# Side-chain requirements of a minibinder interface on RuvC

A protein that docks against an exposed β-strand has to satisfy the strand's backbone hydrogen bonds while fitting the side chains on either side. At this site, those include both nonpolar groups, which favor burial, and arginines, which need water or polar partners. The target is the crossover junction endodeoxyribonuclease RuvC from a Candidatus Parcubacteria bacterium, and the binder is an 80-residue miniprotein. All structures and outcomes here are model predictions, and experiments might show something different.

Target sequence: MPLETTRGRIIVGIDPGTARCGYGVVVVKRRELALRACGLITTAAGADRSERLARLQTALEQILKRHRPHRVAVEELFFSKNVKTAMAVAEARGVVLAASARLKIPVDAISPGTIKQSLTSFGRASKQQVGKMVALILGLAKPPRPDDVADALACAITCAWRER

Starting binder sequence: NNLSLTLIVEINPLAGDITQEDFVKMEEVMEESTAIFEAHDTKAEIRQGVLDRFAEKGVSPDLEAGEVRITVLDDEDLNQ

A model of the two together, with the target as the first chain:
Amino acid sequence: MPLETTRGRIIVGIDPGTARCGYGVVVVKRRELALRACGLITTAAGADRSERLARLQTALEQILKRHRPHRVAVEELFFSKNVKTAMAVAEARGVVLAASARLKIPVDAISPGTIKQSLTSFGRASKQQVGKMVALILGLAKPPRPDDVADALACAITCAWRER
Amino acid sequence: NNLSLTLIVEINPLAGDITQEDFVKMEEVMEESTAIFEAHDTKAEIRQGVLDRFAEKGVSPDLEAGEVRITVLDDEDLNQ
Repeated sequence: MPLETTRGRIIVGIDPGTARCGYGVVVVKRRELALRACGLITTAAGADRSERLARLQTALEQILKRHRPHRVAVEELFFSKNVKTAMAVAEARGVVLAASARLKIPVDAISPGTIKQSLTSFGRASKQQVGKMVALILGLAKPPRPDDVADALACAITCAWRER
Repeated sequence: NNLSLTLIVEINPLAGDITQEDFVKMEEVMEESTAIFEAHDTKAEIRQGVLDRFAEKGVSPDLEAGEVRITVLDDEDLNQ
């Protein structure tokens, strides 16, 4: 029996934003999760909005081509009191969807409550509690930094657990 | 400064484990990214500025080592 199927599944979690976007790459092998890579994308703040979104898409496609994930995980939008912030995140999230679709990578949209529940058994867990669980699950001494990366990894872990 | 650039900083092990120090250094460089963009006029200068930030923190960024990958995208990359 060929064993080439033992290389594991790769999931990229993305925490979308227009000025700064975090991502985390996890490998799922049997029942184990490992941190494969993680990083940040930043775009110059003064650029035209449509131009910034195009640059985000180019960066995301490069990251997705590099890591070749089986699935992208992205946080589902949640109602917010700040409409302008919510719209900016929705635009960046749309770019994540479009980049993934161009590369034929399926996307899981995961609610913030589901992420918190999955990692901590508490749907209203604090960001600090989520970060601690990410570190424990991935074998890190301290929570990943910055929060954008920790949030992206939390999303990827939740996606991986839903597919086990 | 009106350079339309995108910076990607990735912790990407080739032969070693990702360390806590890698996260700290990545965060510090990204927090300074606006100043790096504003201080330089070319993609090469910006890339070198990011590399200099890692060097200042006692890490010699080395693409062959592969612990940190630094990518700068400009208008030419959009036409790819």

In the starting model, the binder's first strand pairs with the target strand running from Cys38 to Thr42. The binder's first helix lies against that strand and the target loop around Arg145, while its second strand and third helix meet the target helix bearing Arg55 and Arg66. Each step applies a binder mutation to the running best, initially the starting design, and is compared with it.

## Step 1: L78E

With L78E, the design comes out behind in the prediction. Leu78, in the binder's third helix, packs against target Ala54 and Arg55. Glutamate forms a salt bridge with Arg55 and touches Thr58, but leaves Ala54. Binder Asp75 already pairs with Arg55, so another acid probably adds too little to repay the lost nonpolar packing.

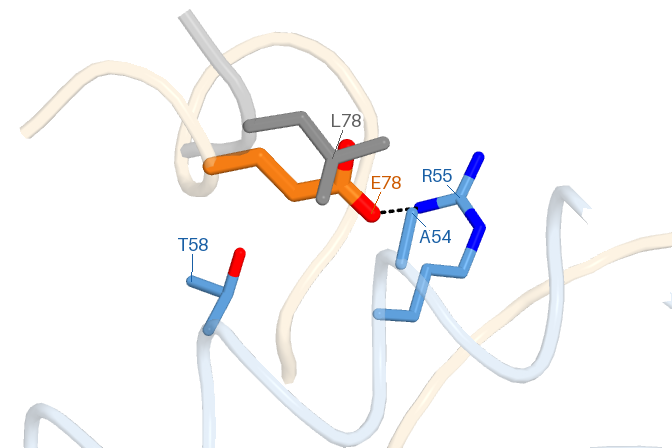
L78E near target Ala54, Arg55 and Thr58, with the old side chain in gray, the new one in orange and target residues in blue. Here and below, any dashes link polar atoms that lie close in one sampled model; the text goes by what most predictions agree on, which may be fewer bonds.

## Step 2: L73W

The modelled interface deteriorates with L73W. Leu73, on the binder's second strand, rests on Thr58, Ala59 and Gln62 of the target helix. Tryptophan reaches the same residues, while binder Leu78 loses its contact with target Ala54. The larger ring gains no new partner and may disturb the packing nearby.

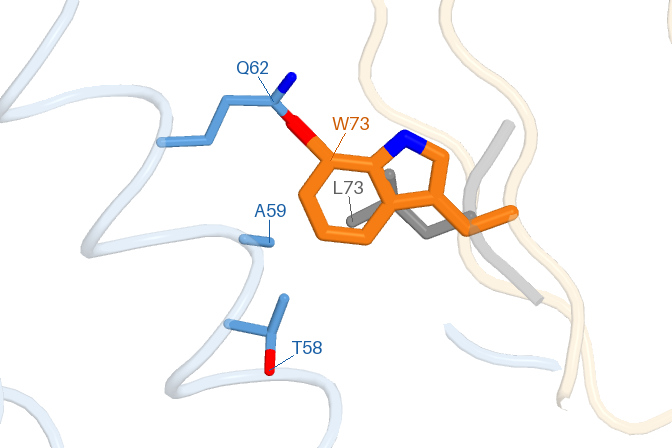
L73W beside target Thr58, Ala59 and Gln62.

## Step 3: D75E

D75E leaves the prediction about level. Asp75, in the binder's third helix, forms a salt bridge with target Arg55, whereas the longer glutamate only grazes it. The exact geometry of this charge pair appears to matter little, and Asp75 stays.

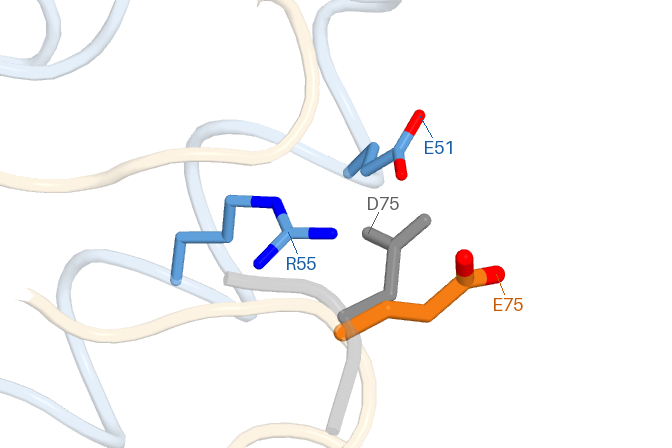
D75E with target Glu51 and Arg55.

## Step 4: E10R

E10R comes out far behind in the prediction. Glu10, on the binder's first strand, hydrogen-bonds to target Tyr23 and His67, packs against Tyr23 and Ala37, and forms a salt bridge with Arg66. The arginine variant cannot be placed reliably on the target, so its contacts are unknown. Losing a carboxylate that accepts hydrogen bonds and offsets Arg66 is a likely cause, perhaps compounded by charge repulsion.

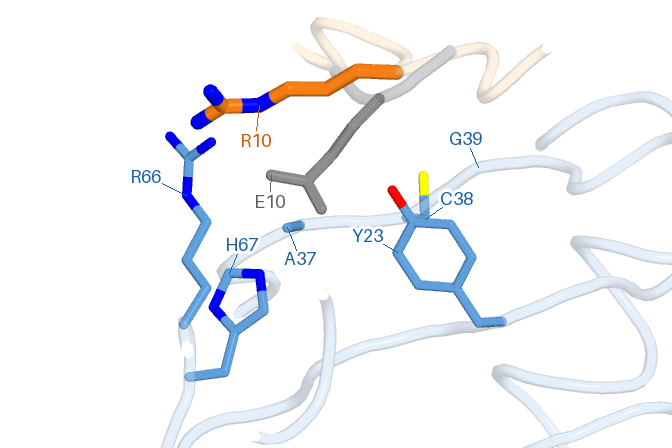
E10R among target Tyr23, Ala37, Cys38, Gly39, Arg66 and His67.

## Step 5: A35D

The modelled interface improves greatly with A35D. Position 35 lies in the binder's first helix, and neither alanine nor aspartate holds a lasting contact with the target. Elsewhere, binder Pro13 and Leu14 settle against target Leu35, and Leu14 also meets Arg36. Binder Ile18, Gln20 and Phe23 lose their contacts with target Leu35, Lys142 and Pro144, respectively.

These exchanges do not clearly explain the gain. An indirect effect on the helix or a better charge match with this basic surface is possible. The A35D variant becomes the running best.

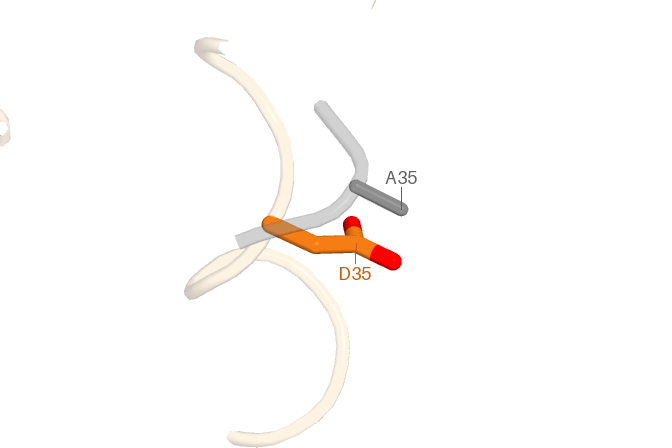
A35D, with the old binder superimposed on the new pose and no target residue near enough to draw.

## Step 6: E27M

The prediction is essentially unchanged by E27M. In the running best, Glu27 of the first helix lies against target Pro144 and Arg145 and hydrogen-bonds to the Arg145 backbone. Methionine keeps only the Pro144 contact. New hydrogen bonds from binder Ser4 to target Arg55 and from binder Thr6 to target Thr43 may compensate, as may packing of binder Val24 on target Lys142. Glu27 is retained.

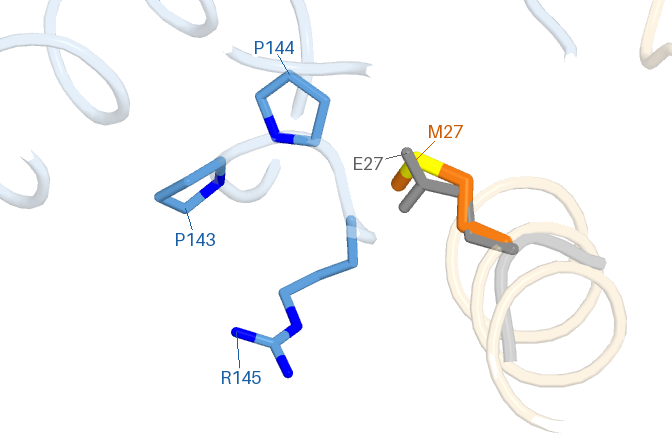
E27M next to target Pro143, Pro144 and Arg145.

## Step 7: T34S

T34S comes out neither ahead nor behind in the prediction. Thr34, in the binder's first helix, packs against target Arg20 and Thr42. Serine lacks the methyl group and makes only glancing contact with them, which suggests that this packing contributes little. The running best keeps threonine.

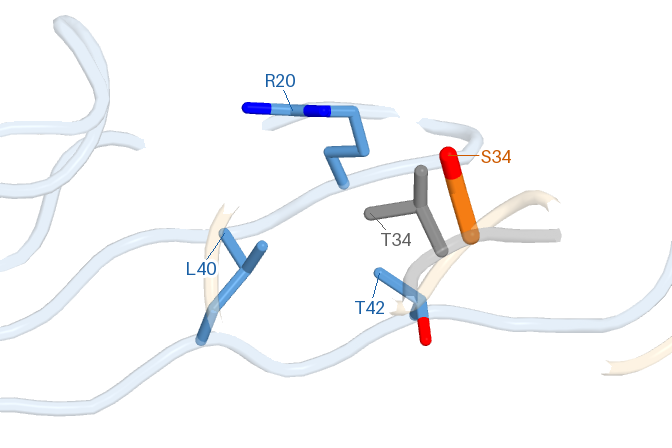
T34S with target Arg20, Leu40 and Thr42.

## Step 8: V9N

With V9N, the modelled interface deteriorates sharply. Val9 sits in the middle of the binder's pairing strand, where its backbone hydrogen-bonds to that of target Leu40. The asparagine variant yields no trustworthy docked structure. Valine is nonpolar and β-branched, which suits a strand, so its loss may unsettle the segment that presents this backbone.

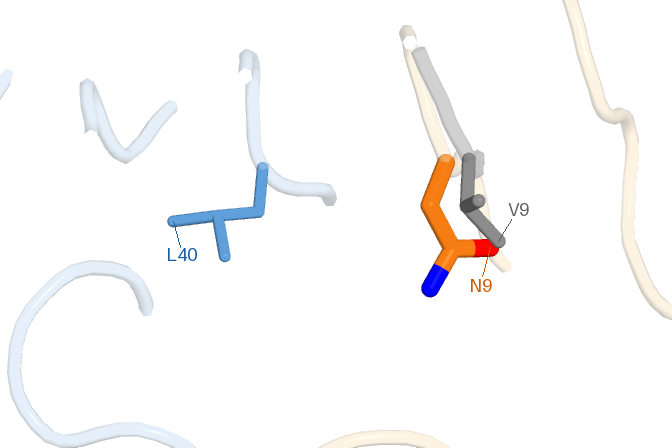
V9N opposite target Leu40.

## Step 9: L5M

L5M makes no appreciable difference to the prediction. Leu5, in the loop before the binder's first strand, forms a backbone hydrogen bond with target Ala44, and methionine does the same. A main-chain contact can plausibly accommodate either of these similar side chains. Leu5 stays.

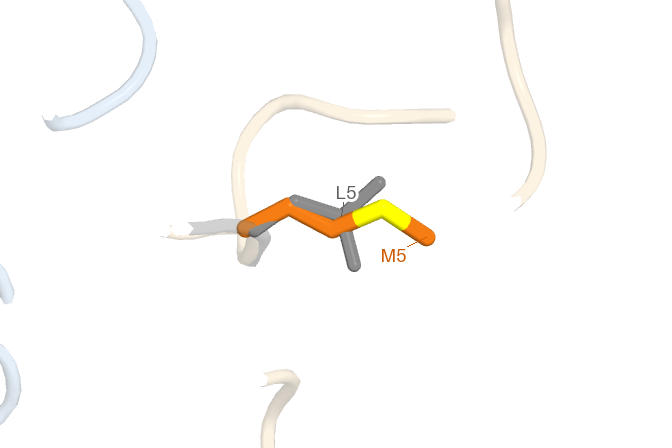
L5M, with no target residue close enough to be shown.

## Step 10: L3F

The modelled interface holds roughly steady with L3F. Near the binder's N terminus, Leu3 rests on target Gly46 and hydrogen-bonds through its backbone to Arg55. Phenylalanine gives up both and merely brushes Ala44, but binder Ser4 gains a hydrogen bond and packing with Arg55. This loop seems able to trade one contact for another, and the mutation is not carried forward.

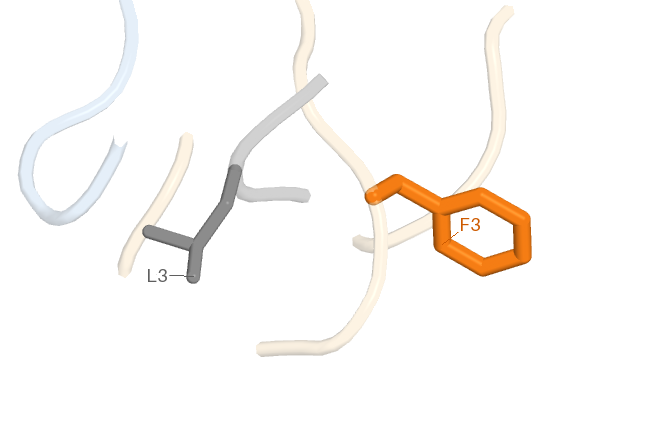
L3F, with the old binder overlaid on the new pose and no target residue within drawing range.

## Step 11: V9A

V9A falls far behind in the prediction. Alanine preserves the backbone hydrogen bond that Val9 makes with target Leu40, but binder Ile8 loses target Ile41, and binder Leu14 leaves target Leu35 and Arg36. New contacts from binder Ser4, Pro13 and Gln20 do not make up the difference.

Alanine and asparagine both fare poorly here, so added polarity cannot be the whole explanation. Valine's branched, nonpolar bulk probably supports the strand and positions its neighbors.

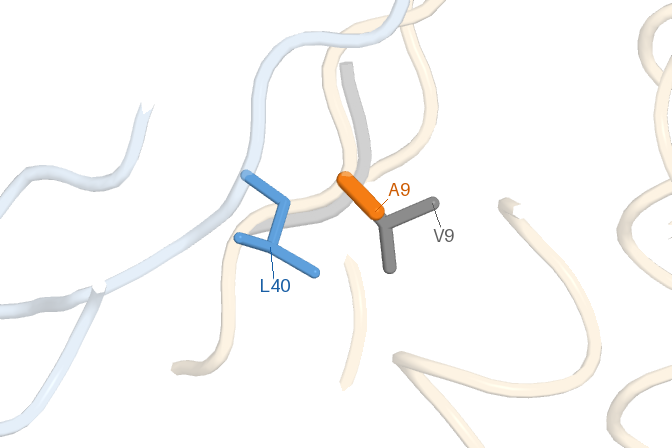
V9A alongside target Leu40.

## Step 12: L73A

A large deterioration of the modelled interface follows L73A. Leu73 covers target Thr58, Ala59 and Gln62, whereas alanine is too short to stay in touch with them. Binder Ile8 also loses target Ile41, and binder Pro13 and Leu14 lose target Leu35, although binder Leu7, Asn12 and Ile18 gain contacts. Together with the tryptophan result, this suggests that the patch suits a medium-sized nonpolar side chain, with too little bulk costing more than too much.

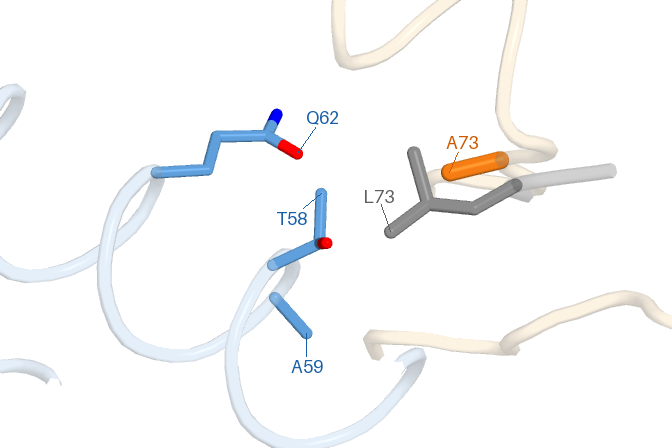
L73A facing target Thr58, Ala59 and Gln62.

## Step 13: R69K

With R69K, the prediction stays about where it was. Arg69, on the binder's second strand, lies against target Arg66 despite their shared positive charge. Lysine keeps both the packing and the like-charge pairing, and binder Ser4 gains a hydrogen bond to target Arg55. The swap does not test whether removing the charge would help, and Arg69 remains.

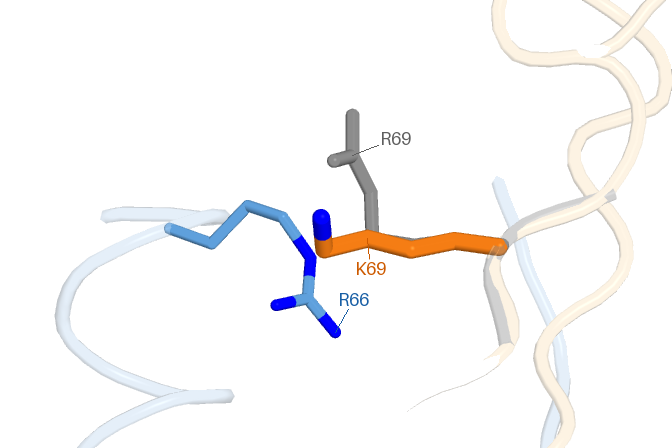
R69K next to target Arg66.

## Step 14: E31D

E31D comes out ahead in the prediction. Glu31, in the binder's first helix, forms a salt bridge with target Arg145 and packs on Pro146. Aspartate keeps the Pro146 contact but pairs with target Arg20 instead, through a salt bridge and a hydrogen bond involving the backbone.

Binder Thr34 gains a hydrogen bond to target Thr42, and binder Leu3 and Ile11 gain packing on target Ala47 and Cys38. Hydrogen bonds from binder Leu5 and Gln20 to the backbones of target Ala44 and Gly139 are lost. The shorter acid may seat the helix better beside Arg20. This variant, which also carries A35D, becomes the running best.

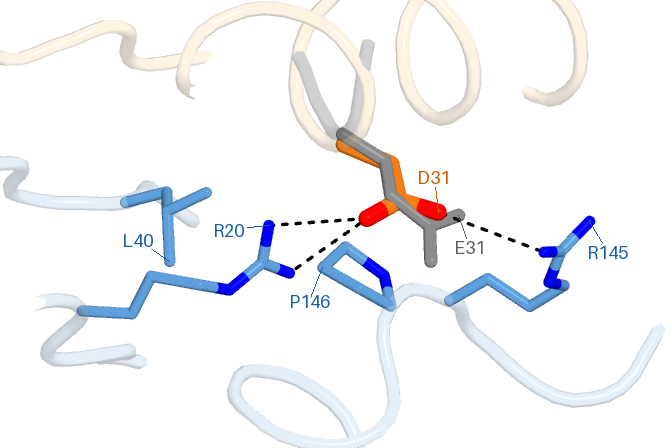
E31D with target Arg20, Leu40, Arg145 and Pro146.

## Step 15: L7W

L7W puts the design behind in the prediction. Leu7, in the binder's first strand, makes a backbone hydrogen bond with target Thr42, which tryptophan keeps while also packing on that residue. Binder Leu5, Thr6 and Gln20 gain hydrogen bonds, but binder Leu3 loses its hold on target Gly46, Ala47 and Arg55. The ring may displace the N-terminal loop, although the contacts alone do not establish why the exchange is unfavorable.

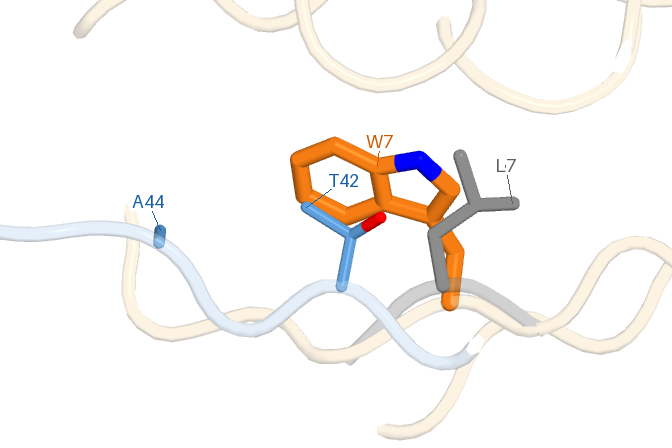
L7W near target Thr42 and Ala44.

## Step 16: N12K

The modelled interface deteriorates severely with N12K. Asn12, in the loop just after the binder's first strand, lightly touches target Arg36, Ala37 and His67. Lysine packs on Ala37, and binder Leu5, Thr6 and Leu7 gain contacts, but binder Pro13 loses target Leu35 and binder Leu3 loses target Ala47 and Arg55. A positive charge near Arg36 may be unfavorable, or asparagine may be needed to shape the loop.

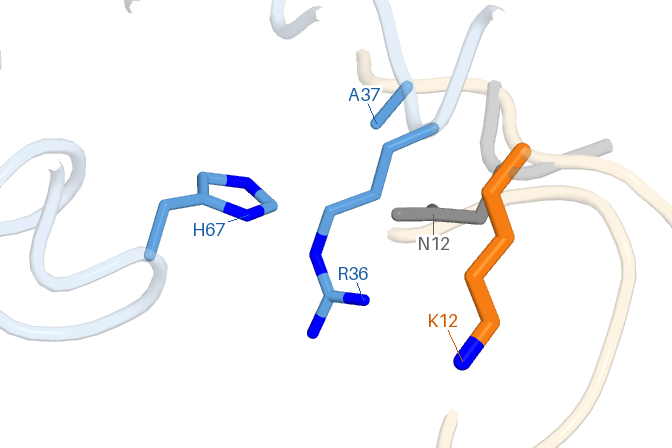
N12K beside target Arg36, Ala37 and His67.

## Step 17: E10I

In the prediction, E10I ends up far behind. It removes the carboxylate through which Glu10 engages target Tyr23, Arg66 and His67, and no dependable binding pose emerges. Isoleucine is uncharged and suits strands well, so charge repulsion cannot account for both this result and that of arginine. The shared cause is most likely the loss of glutamate's polar network.

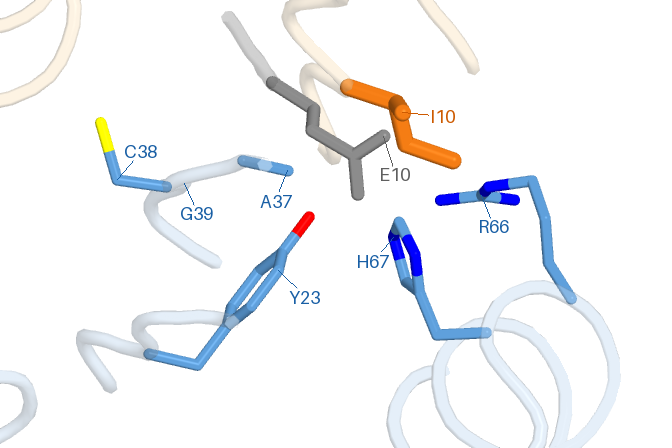
E10I, superimposed on the earlier design's pose, with target Tyr23, Ala37, Cys38, Gly39, Arg66 and His67.

## The design with A35D+E31D

The best design overall carries A35D+E31D. It comes out far ahead of the starting design in the prediction, and its interface is modelled with confidence.

Final binder sequence: NNLSLTLIVEINPLAGDITQEDFVKMEEVMDESTDIFEAHDTKAEIRQGVLDRFAEKGVSPDLEAGEVRITVLDDEDLNQ

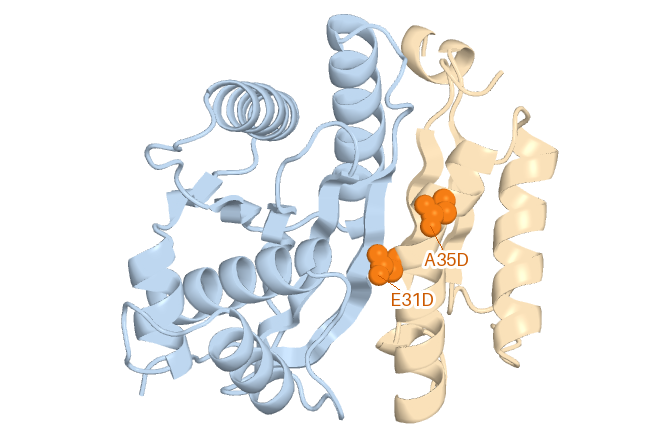
The whole final complex, with the target in pale blue, the binder in pale orange and the side chains that differ from the start as orange spheres.

## What the predictions favor at this site

The predictions favor a binder strand whose positions 7, 9 and 11 pair with the backbones of target Thr42, Leu40 and Cys38. Valine is preferred at position 9, and glutamate at position 10, where it meets target Tyr23, Arg66 and His67. Leucines at binder positions 73 and 78 suit the target helix between Ala54 and Gln62. Binder Ile8, Phe23 and Met30 supply further nonpolar packing, though none was varied.

In the binder's first helix, aspartate is favored at position 31, beside target Arg20, and at position 35, for reasons the contacts leave unclear. Binder positions 3, 5, 27, 34, 69 and 75 tolerate the substitutions tried.

The changes to avoid are removing the acid at position 10, putting alanine or asparagine at 9, and placing lysine at 12. The predictions also disfavor alanine at 73, tryptophan at 7 or 73, and glutamate at 78, even though that glutamate adds a salt bridge.